Engineer: What surface does this nanobody cover on its target, General transcription and DNA repair factor IIH subunit TFB5 from Heterotrichida?

Target sequence: MVKKSEGIFICCDEPIKQYLRYLDQNHKFIIRDLGEGQLFIRQDAIKSVKEWVEEYLDQQTFRKPESANNFTN

Starting nanobody: QVQLQESGGGSVQAGGSLRLSCVASGSVGRILEFDWYRQAPGKQRELVAGITEGGRPTYGDFVKGRFTISRDNAKNTVYLQMDSLKPEDTAVYYCAAWILYVRGVAALYWGHGTQVTVSS

Computed backbone of the complex, before any changes:
């Protein structure tokens, strides 16, 4: 289909990938899950993905550098 | 919006050299990696070379020291110096870039490709 040629490959951290897969249930933007942190998404969704990931990261207000994660919430 | 544009392709005799360039333009953020791929008619696209933000290169096995990848981060440009060219190197060469889009997410962009033709 012509729409498949309008996709974009993204690579993301595993927690972010799981969040995006959750959002895909309603927003239908993932064309293909490629495994290993990679997704092929509709190109017109890339701006929405930015906004969703930024919102996700803001909800992690106590997120610490990897070296400090041993003191988890 | 990001666009990748290759240049420097053309026709050359076996044993000759070409230098490919690819410039990323538009809303270009941090480019984590530039890659060169090639695809000959009837064959699968294959990795030729990649170079990380820090300048660490990787090469496909068929390169055997004949090609050198480099990048100029200030110009958002990657280069592929191709020496000792063989007819087997005839292909369309594509630039690709992994560009950081937001923390934890990078997106892959592709160029339009540039033809390289090596005559015996």
């Amino acid at each position: 289909m012509v729409k498949k040629s309008e996709g974009i490959f993204i690579c993301c951290d595993e927690p972010i990938k799981q969040y995006l897969r959750y959002l895909d249930q309603n927003h239908k933007f993932i064309i293909r899950d490629l495994g290993e942190g990679q997704l092929f998404i509709r190109q017109d969704a890339i701006k929405s993905v930015k906004e969703w990931v930024e919102e996700y990261l803001d909800q992690q207000t106590f997120r610490k550098p990897e070296s400090a994660n041993n003191f988890t919430n | 919006q990001v666009q990748l544009q290759e240049s420097g392709g053309g026709s050359v005799q076996a044993g000759g050299s070409l230098r490919l360039s690819c410039v990323a333009s538009g809303s270009v953020g941090r480019i984590l990696e530039f890659d060169w791929y090639r695809q000959a008619p009837g064959k699968q696209r294959e990795l030729v070379a990649g170079i990380t933000e820090g300048g660490r290169p990787t090469y496909g096995d068929f390169v055997k020291g004949r090609f050198t990848i480099s990048r100029d981060n200030a110009k958002n440009t990657v280069y592929l110096q191709m020496d000792s060219l063989k007819p087997e190197d005839t292909a369309v060469y594509y630039c690709a870039a992994w560009i950081l889009y937001v923390r934890g997410v990078a997106a892959l962009y592709w160029g339009h490709g540039t033809q390289v033709t090596v005559s015996s």

Analyst: It covers an exposed strand and a neighboring, largely hydrophobic helix face. The binder's CDR3 runs along the strand, making backbone hydrogen bonds to target F9, C11 and the following loop residue D13, while its side chains reach target I46, K50, V53, E54 and L57. Numbering is sequential along each chain, not an antibody scheme. Every structure and binding outcome here is a prediction from modeled interfaces, not a measurement.

Engineer: Taking the starting nanobody as the parent, what does Y101A/A106D/Y109H do?

Analyst: Binder Y101 rests against target I46 and K50 and hydrogen-bonds to the I46 backbone, A106 pairs with target C11, and Y109 touches target I8. The variant is predicted to bind more weakly. It has no reliable pose, so lost aromatic packing is only a possible cause.

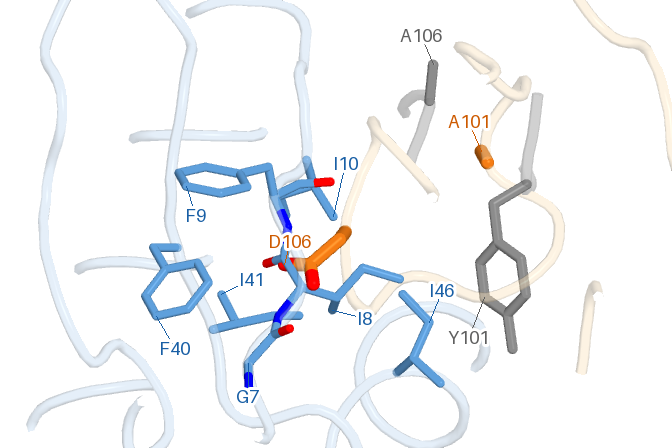
A106D and Y101A overlaid on the parent's pose near target F9, I10 and I46, with old side chains gray, new ones orange and target residues blue. Dashes in these pictures mark polar contacts in a single prediction; the description keeps to bonds found in a majority of the models.

Engineer: What about R103W/G104Y?

Analyst: R103 lies against target L57, and G104 makes the backbone bond to target D13. Predicted affinity decreases, and the binder's placement becomes uncertain. Glycine permits backbone angles that tyrosine disfavors, which may matter here.

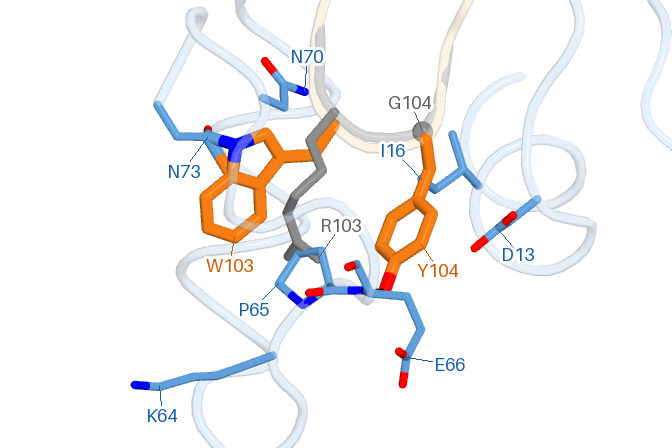
G104Y and R103W with target D13, I16 and P65.

Engineer: And V105Y/A107Y?

Analyst: V105 nestles among target I10, C12 and V53, while A107 touches target I8. This comes out behind in the prediction, with no dependable pose. Two large rings may crowd the space between strand and helix.

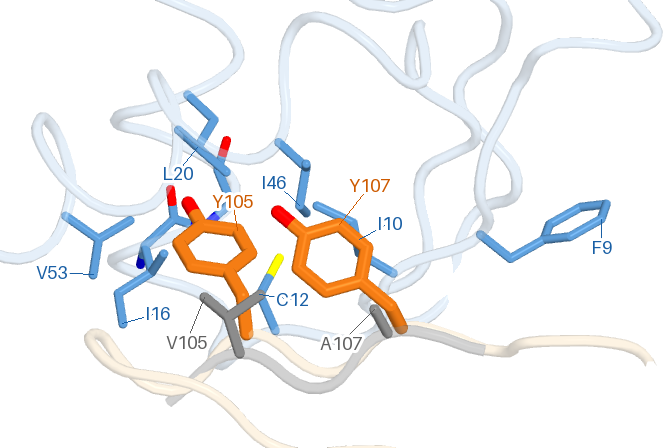
V105Y and A107Y overlaid on the parent's pose near target I10, C12 and V53.

Engineer: How does V102I/G104Y/A106F fare?

Analyst: V102 contacts target V53 and E54, while G104 and A106 bond to the target's D13 and C11 backbone. It is a poorer predicted binder and lacks a settled pose. Added bulk might disturb the backbone pairing, but no single replacement can be blamed.

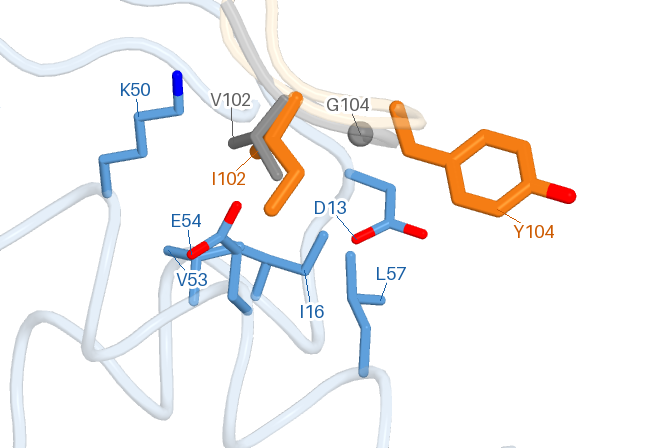
G104Y and V102I with target D13, V53 and E54.

Engineer: What happens with Y101K/A107W/L108H?

Analyst: Y101 covers target I46 and K50, A107 meets target I8, and L108 both leans on target F9 and bonds to its backbone. Predicted affinity falls, and no clear arrangement emerges. Lysine near target K50 could be repelled, and tryptophan may be too big for alanine's place.

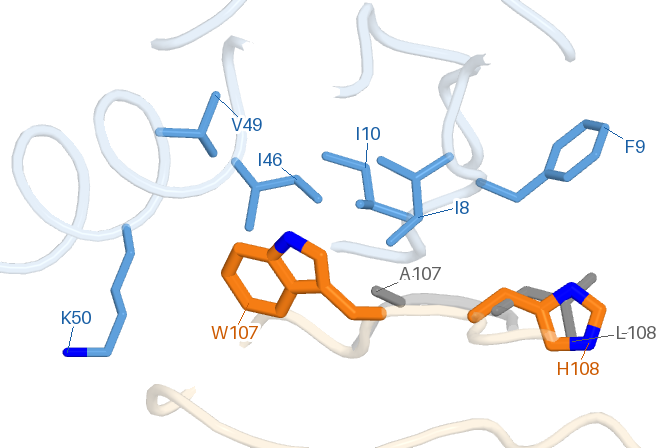
A107W and L108H with target I8, F9 and I10.

Engineer: And Y101G/R103Y/A107P?

Analyst: The old residues touch target I46 and K50, L57, and I8, respectively. The variant is predicted to bind more weakly, again without a trustworthy pose. Glycine offers no side chain to pack, and proline could distort the paired strand.

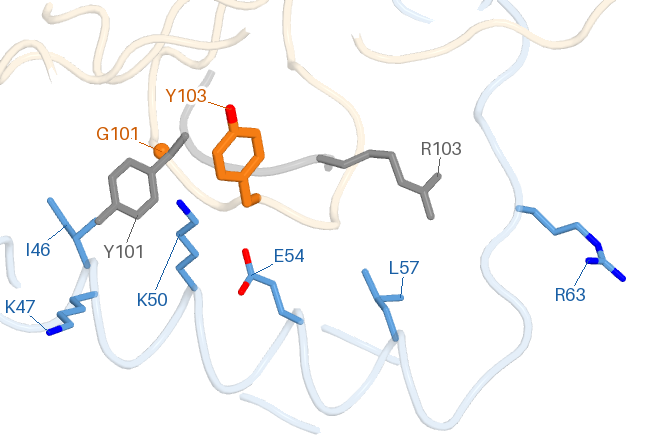
R103Y and Y101G with target I46, K50 and L57.

Engineer: What does A106S/L108Q do?

Analyst: A106 and L108 bond to the target backbone at C11 and F9, and the leucine also packs against F9. This variant is predicted to bind more tightly and becomes the parent. Both backbone bonds persist, though Q108 gives up the packing. The contacts don't explain the gain, but they suggest that position 108 need not be hydrophobic.

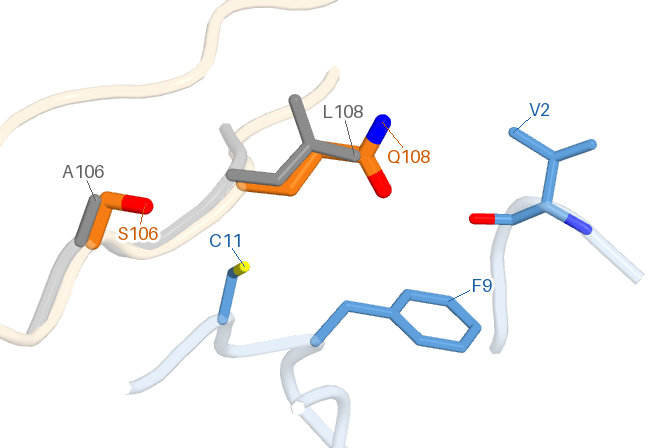
A106S and L108Q with target V2, F9 and C11.

Engineer: From that parent, what about Y101S/V105I/S106N?

Analyst: Y101 still meets target I46 and K50, V105 now touches target I16 as well as I10, C12 and V53, and S106 pairs with target C11. Predicted affinity drops sharply, and the pose is unresolved. Serine may be too short to cover I46, although the other replacements could also contribute.

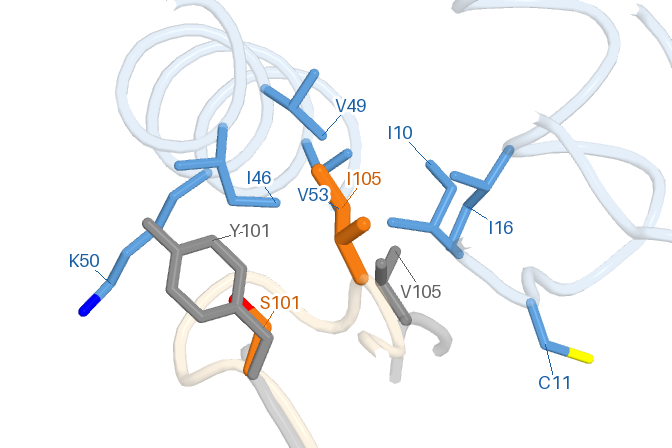
V105I and Y101S overlaid on the parent's pose near target I10, I46 and V53.

Engineer: And G104N/Y109V?

Analyst: G104 bonds to target D13, and Y109 rests on target I8. This comes out far behind in the prediction, with no firm placement. Either a side chain at 104 or the loss of the ring at 109 could be responsible.

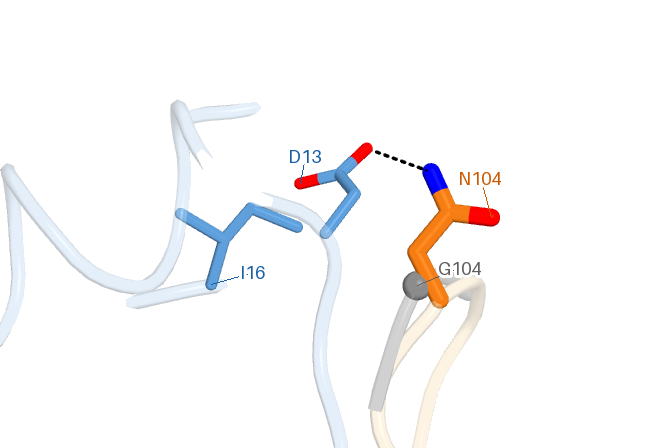
G104N with target D13 and I16.

Engineer: How about R103N/V105F?

Analyst: R103 contacts target L57, and V105 sits among target I10, C12, I16 and V53. The variant is a poorer predicted binder. N103 only grazes I16 and L57, while F105 keeps I10 and V53 but trades C12 and I16 for V49 and K50. Binder V102 shifts from V53 to L57, Y101 loses its hydrogen bond, and A107 leaves I8. The larger ring may be pushing the loop out of position.

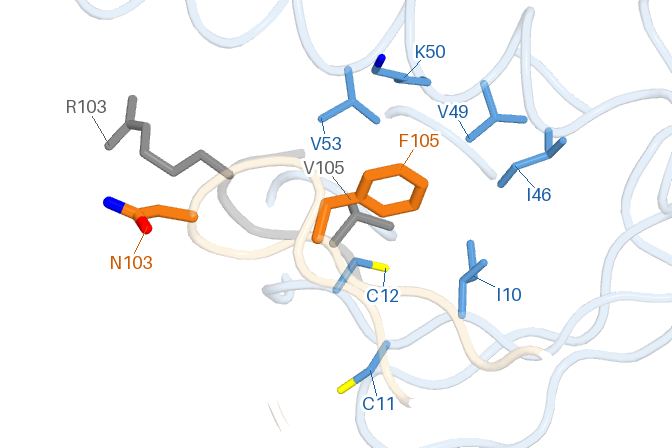
V105F and R103N with target I10, V49, K50 and V53.

Engineer: What does Y101N/R103K give?

Analyst: Y101 lies on target I46 and K50, and R103 on target L57. It is predicted to bind much more weakly, with no reliable pose. Lysine preserves the charge at 103, so I suspect the small polar residue at 101, but the two aren't separated.

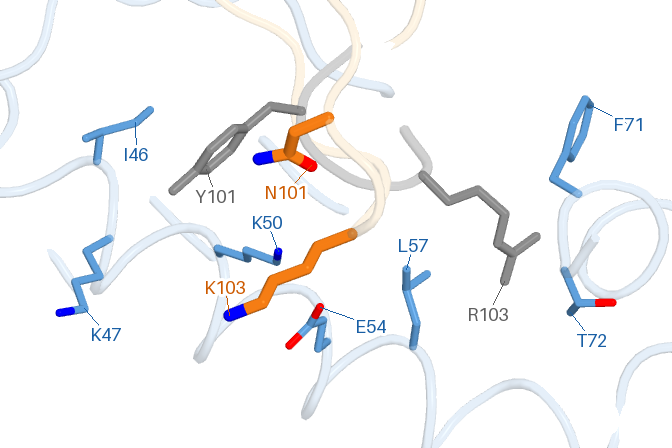
R103K and Y101N overlaid on the parent's pose near target I46, K50 and L57.

Engineer: And Y101W/V105F/Q108R?

Analyst: Y101 meets target I46 and K50, V105 fills the hydrophobic patch around target I10 and V53, and Q108 pairs with target F9. Predicted affinity decreases. W101 loses the hydrogen bond but adds target I8 and I10, F105 adds target V49, and R108 keeps the backbone pairing. Binder V102 again moves from V53 to L57, as in the other F105 variant, suggesting that the extra bulk comes at a cost in fit.

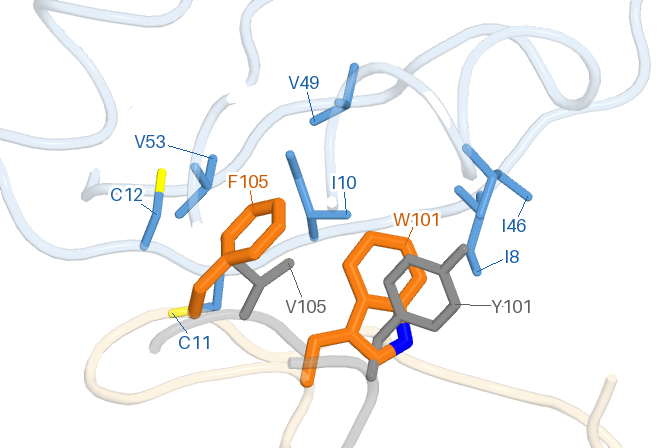
V105F and Y101W with target I8, I10, I46 and V49.

Engineer: What about R103M/V105I/S106W?

Analyst: R103 touches target L57, V105 occupies that same patch, and S106 bonds to target C11. This is a far poorer predicted binder, and its position is uncertain. Tryptophan may not fit at 106, though V105I also appeared in an earlier variant that lost its pose.

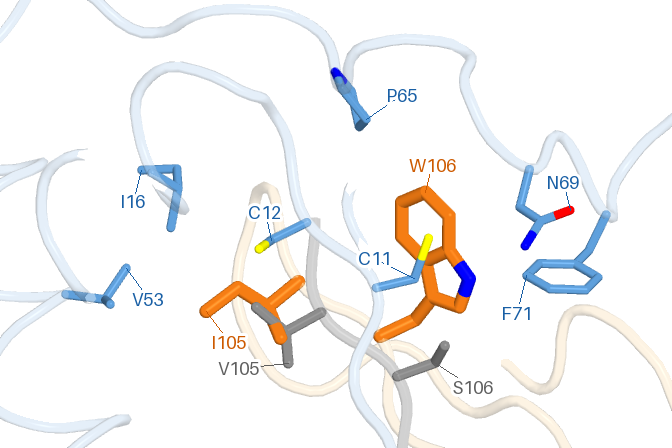
V105I and S106W with target C11, C12, I16 and V53.

Engineer: How does G104R/Q108D/Y109K do?

Analyst: G104 and Q108 bond to the target backbone at D13 and F9, and Y109 covers target I8. Predicted affinity falls steeply, without a dependable pose. Charged side chains at both ends of the paired stretch may unsettle it.

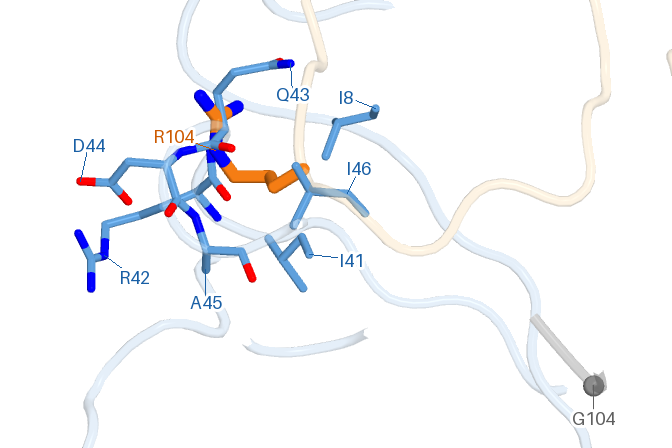
G104R overlaid on the parent's pose, with target I8, Q43 and I46.

Engineer: And V102T/R103S?

Analyst: V102 lies against target V53 and E54, and R103 against target L57. The variant comes out far behind in the prediction, with no clear pose. Both replacements remove nonpolar surface, which plausibly leaves the helix face poorly covered.

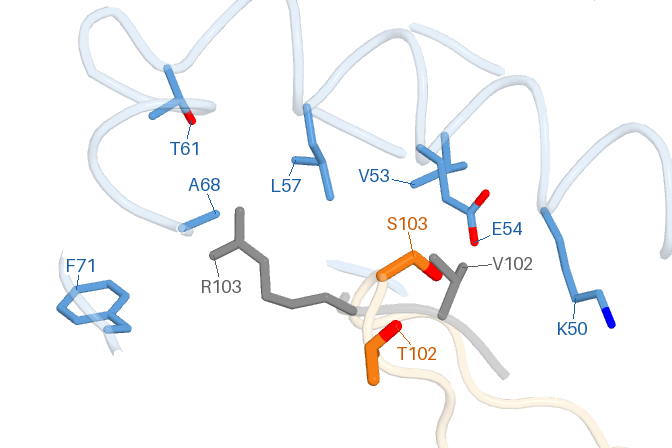
R103S and V102T with target V53, E54 and L57.

Engineer: What happens with E33R/Y101L/S106A?

Analyst: Binder E33, in CDR1, has no consistent target contact. Y101 packs against target I46 and K50 and bonds to the I46 backbone, while S106 pairs with target C11. The variant is predicted to bind much more tightly and becomes the parent. L101 keeps the packing without the hydrogen bond, A106 keeps the pairing, and binder V102 loses target E54. R33 has no consistent contact either. Leucine may suit I46 and the hydrocarbon stem of K50, but the contacts don't show which replacement earns the gain.

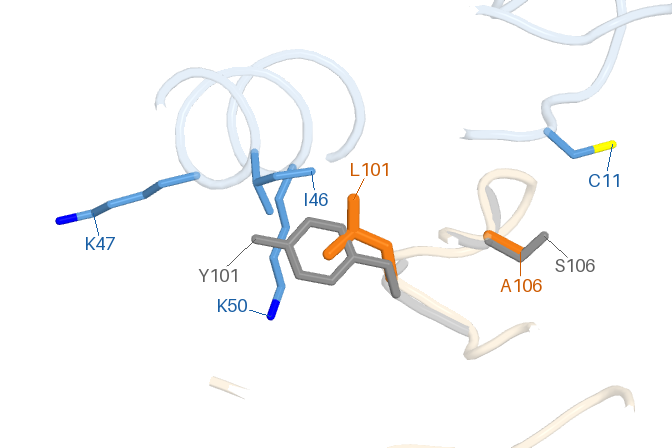
Y101L and S106A with target C11, I46 and K50.

Engineer: From there, what about G104S/Q108L/Y109P?

Analyst: G104 pairs with target D13, Q108 with target F9, and Y109 touches target I8. Predicted affinity decreases greatly, and no reliable pose remains. Leucine at 108 was compatible with the starting pose, so losing the glycine or introducing proline seems the likelier cause.

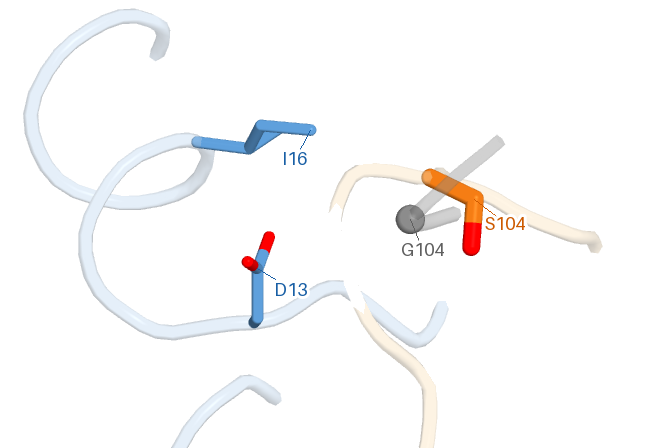
G104S with target D13 and I16.

Engineer: Which design is best overall?

Analyst: The current parent, which differs from the start by E33R/Y101L/L108Q, with position 106 back at alanine. It is predicted to bind much more tightly than the start, though its modeled interface is only moderately certain.

Final nanobody: QVQLQESGGGSVQAGGSLRLSCVASGSVGRILRFDWYRQAPGKQRELVAGITEGGRPTYGDFVKGRFTISRDNAKNTVYLQMDSLKPEDTAVYYCAAWILLVRGVAAQYWGHGTQVTVSS

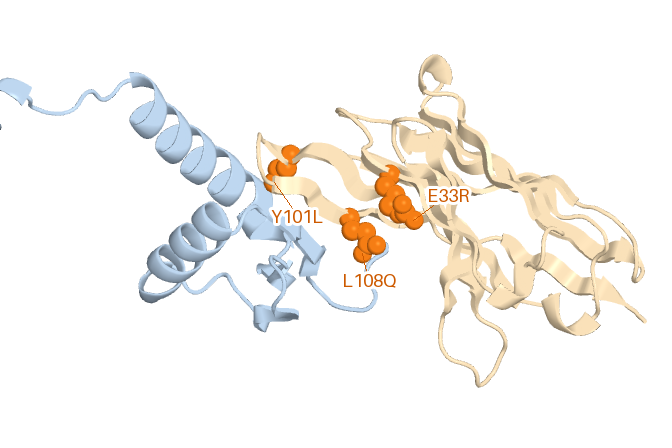
The whole final complex, with the target pale blue, the binder pale orange and side chains that differ from the start as orange spheres.

Engineer: So what does this target want from a binder?

Analyst: The predictions favor a CDR3 that pairs backbone to backbone with target D13, C11 and F9. That means glycine at binder position 104 and a small alanine or serine at 106, while 108 accommodates polar glutamine. Compact hydrophobic residues cover the adjoining surface: L101 on target I46 and K50, V102 on K50 and V53, and V105 among I10, C12, I16 and V53. Around them, binder R103 lies on target L57, A107 and Y109 on I8, W98 on F9 through C11, and framework W110 on V2. R33 belongs to the best design, but its role is unexplained.

The predictions disfavor tiny or polar residues at 101, large rings at 105 through 107, and replacing V102, R103, G104 or Y109. Because every variant combines replacements, these are patterns across variants rather than isolated effects.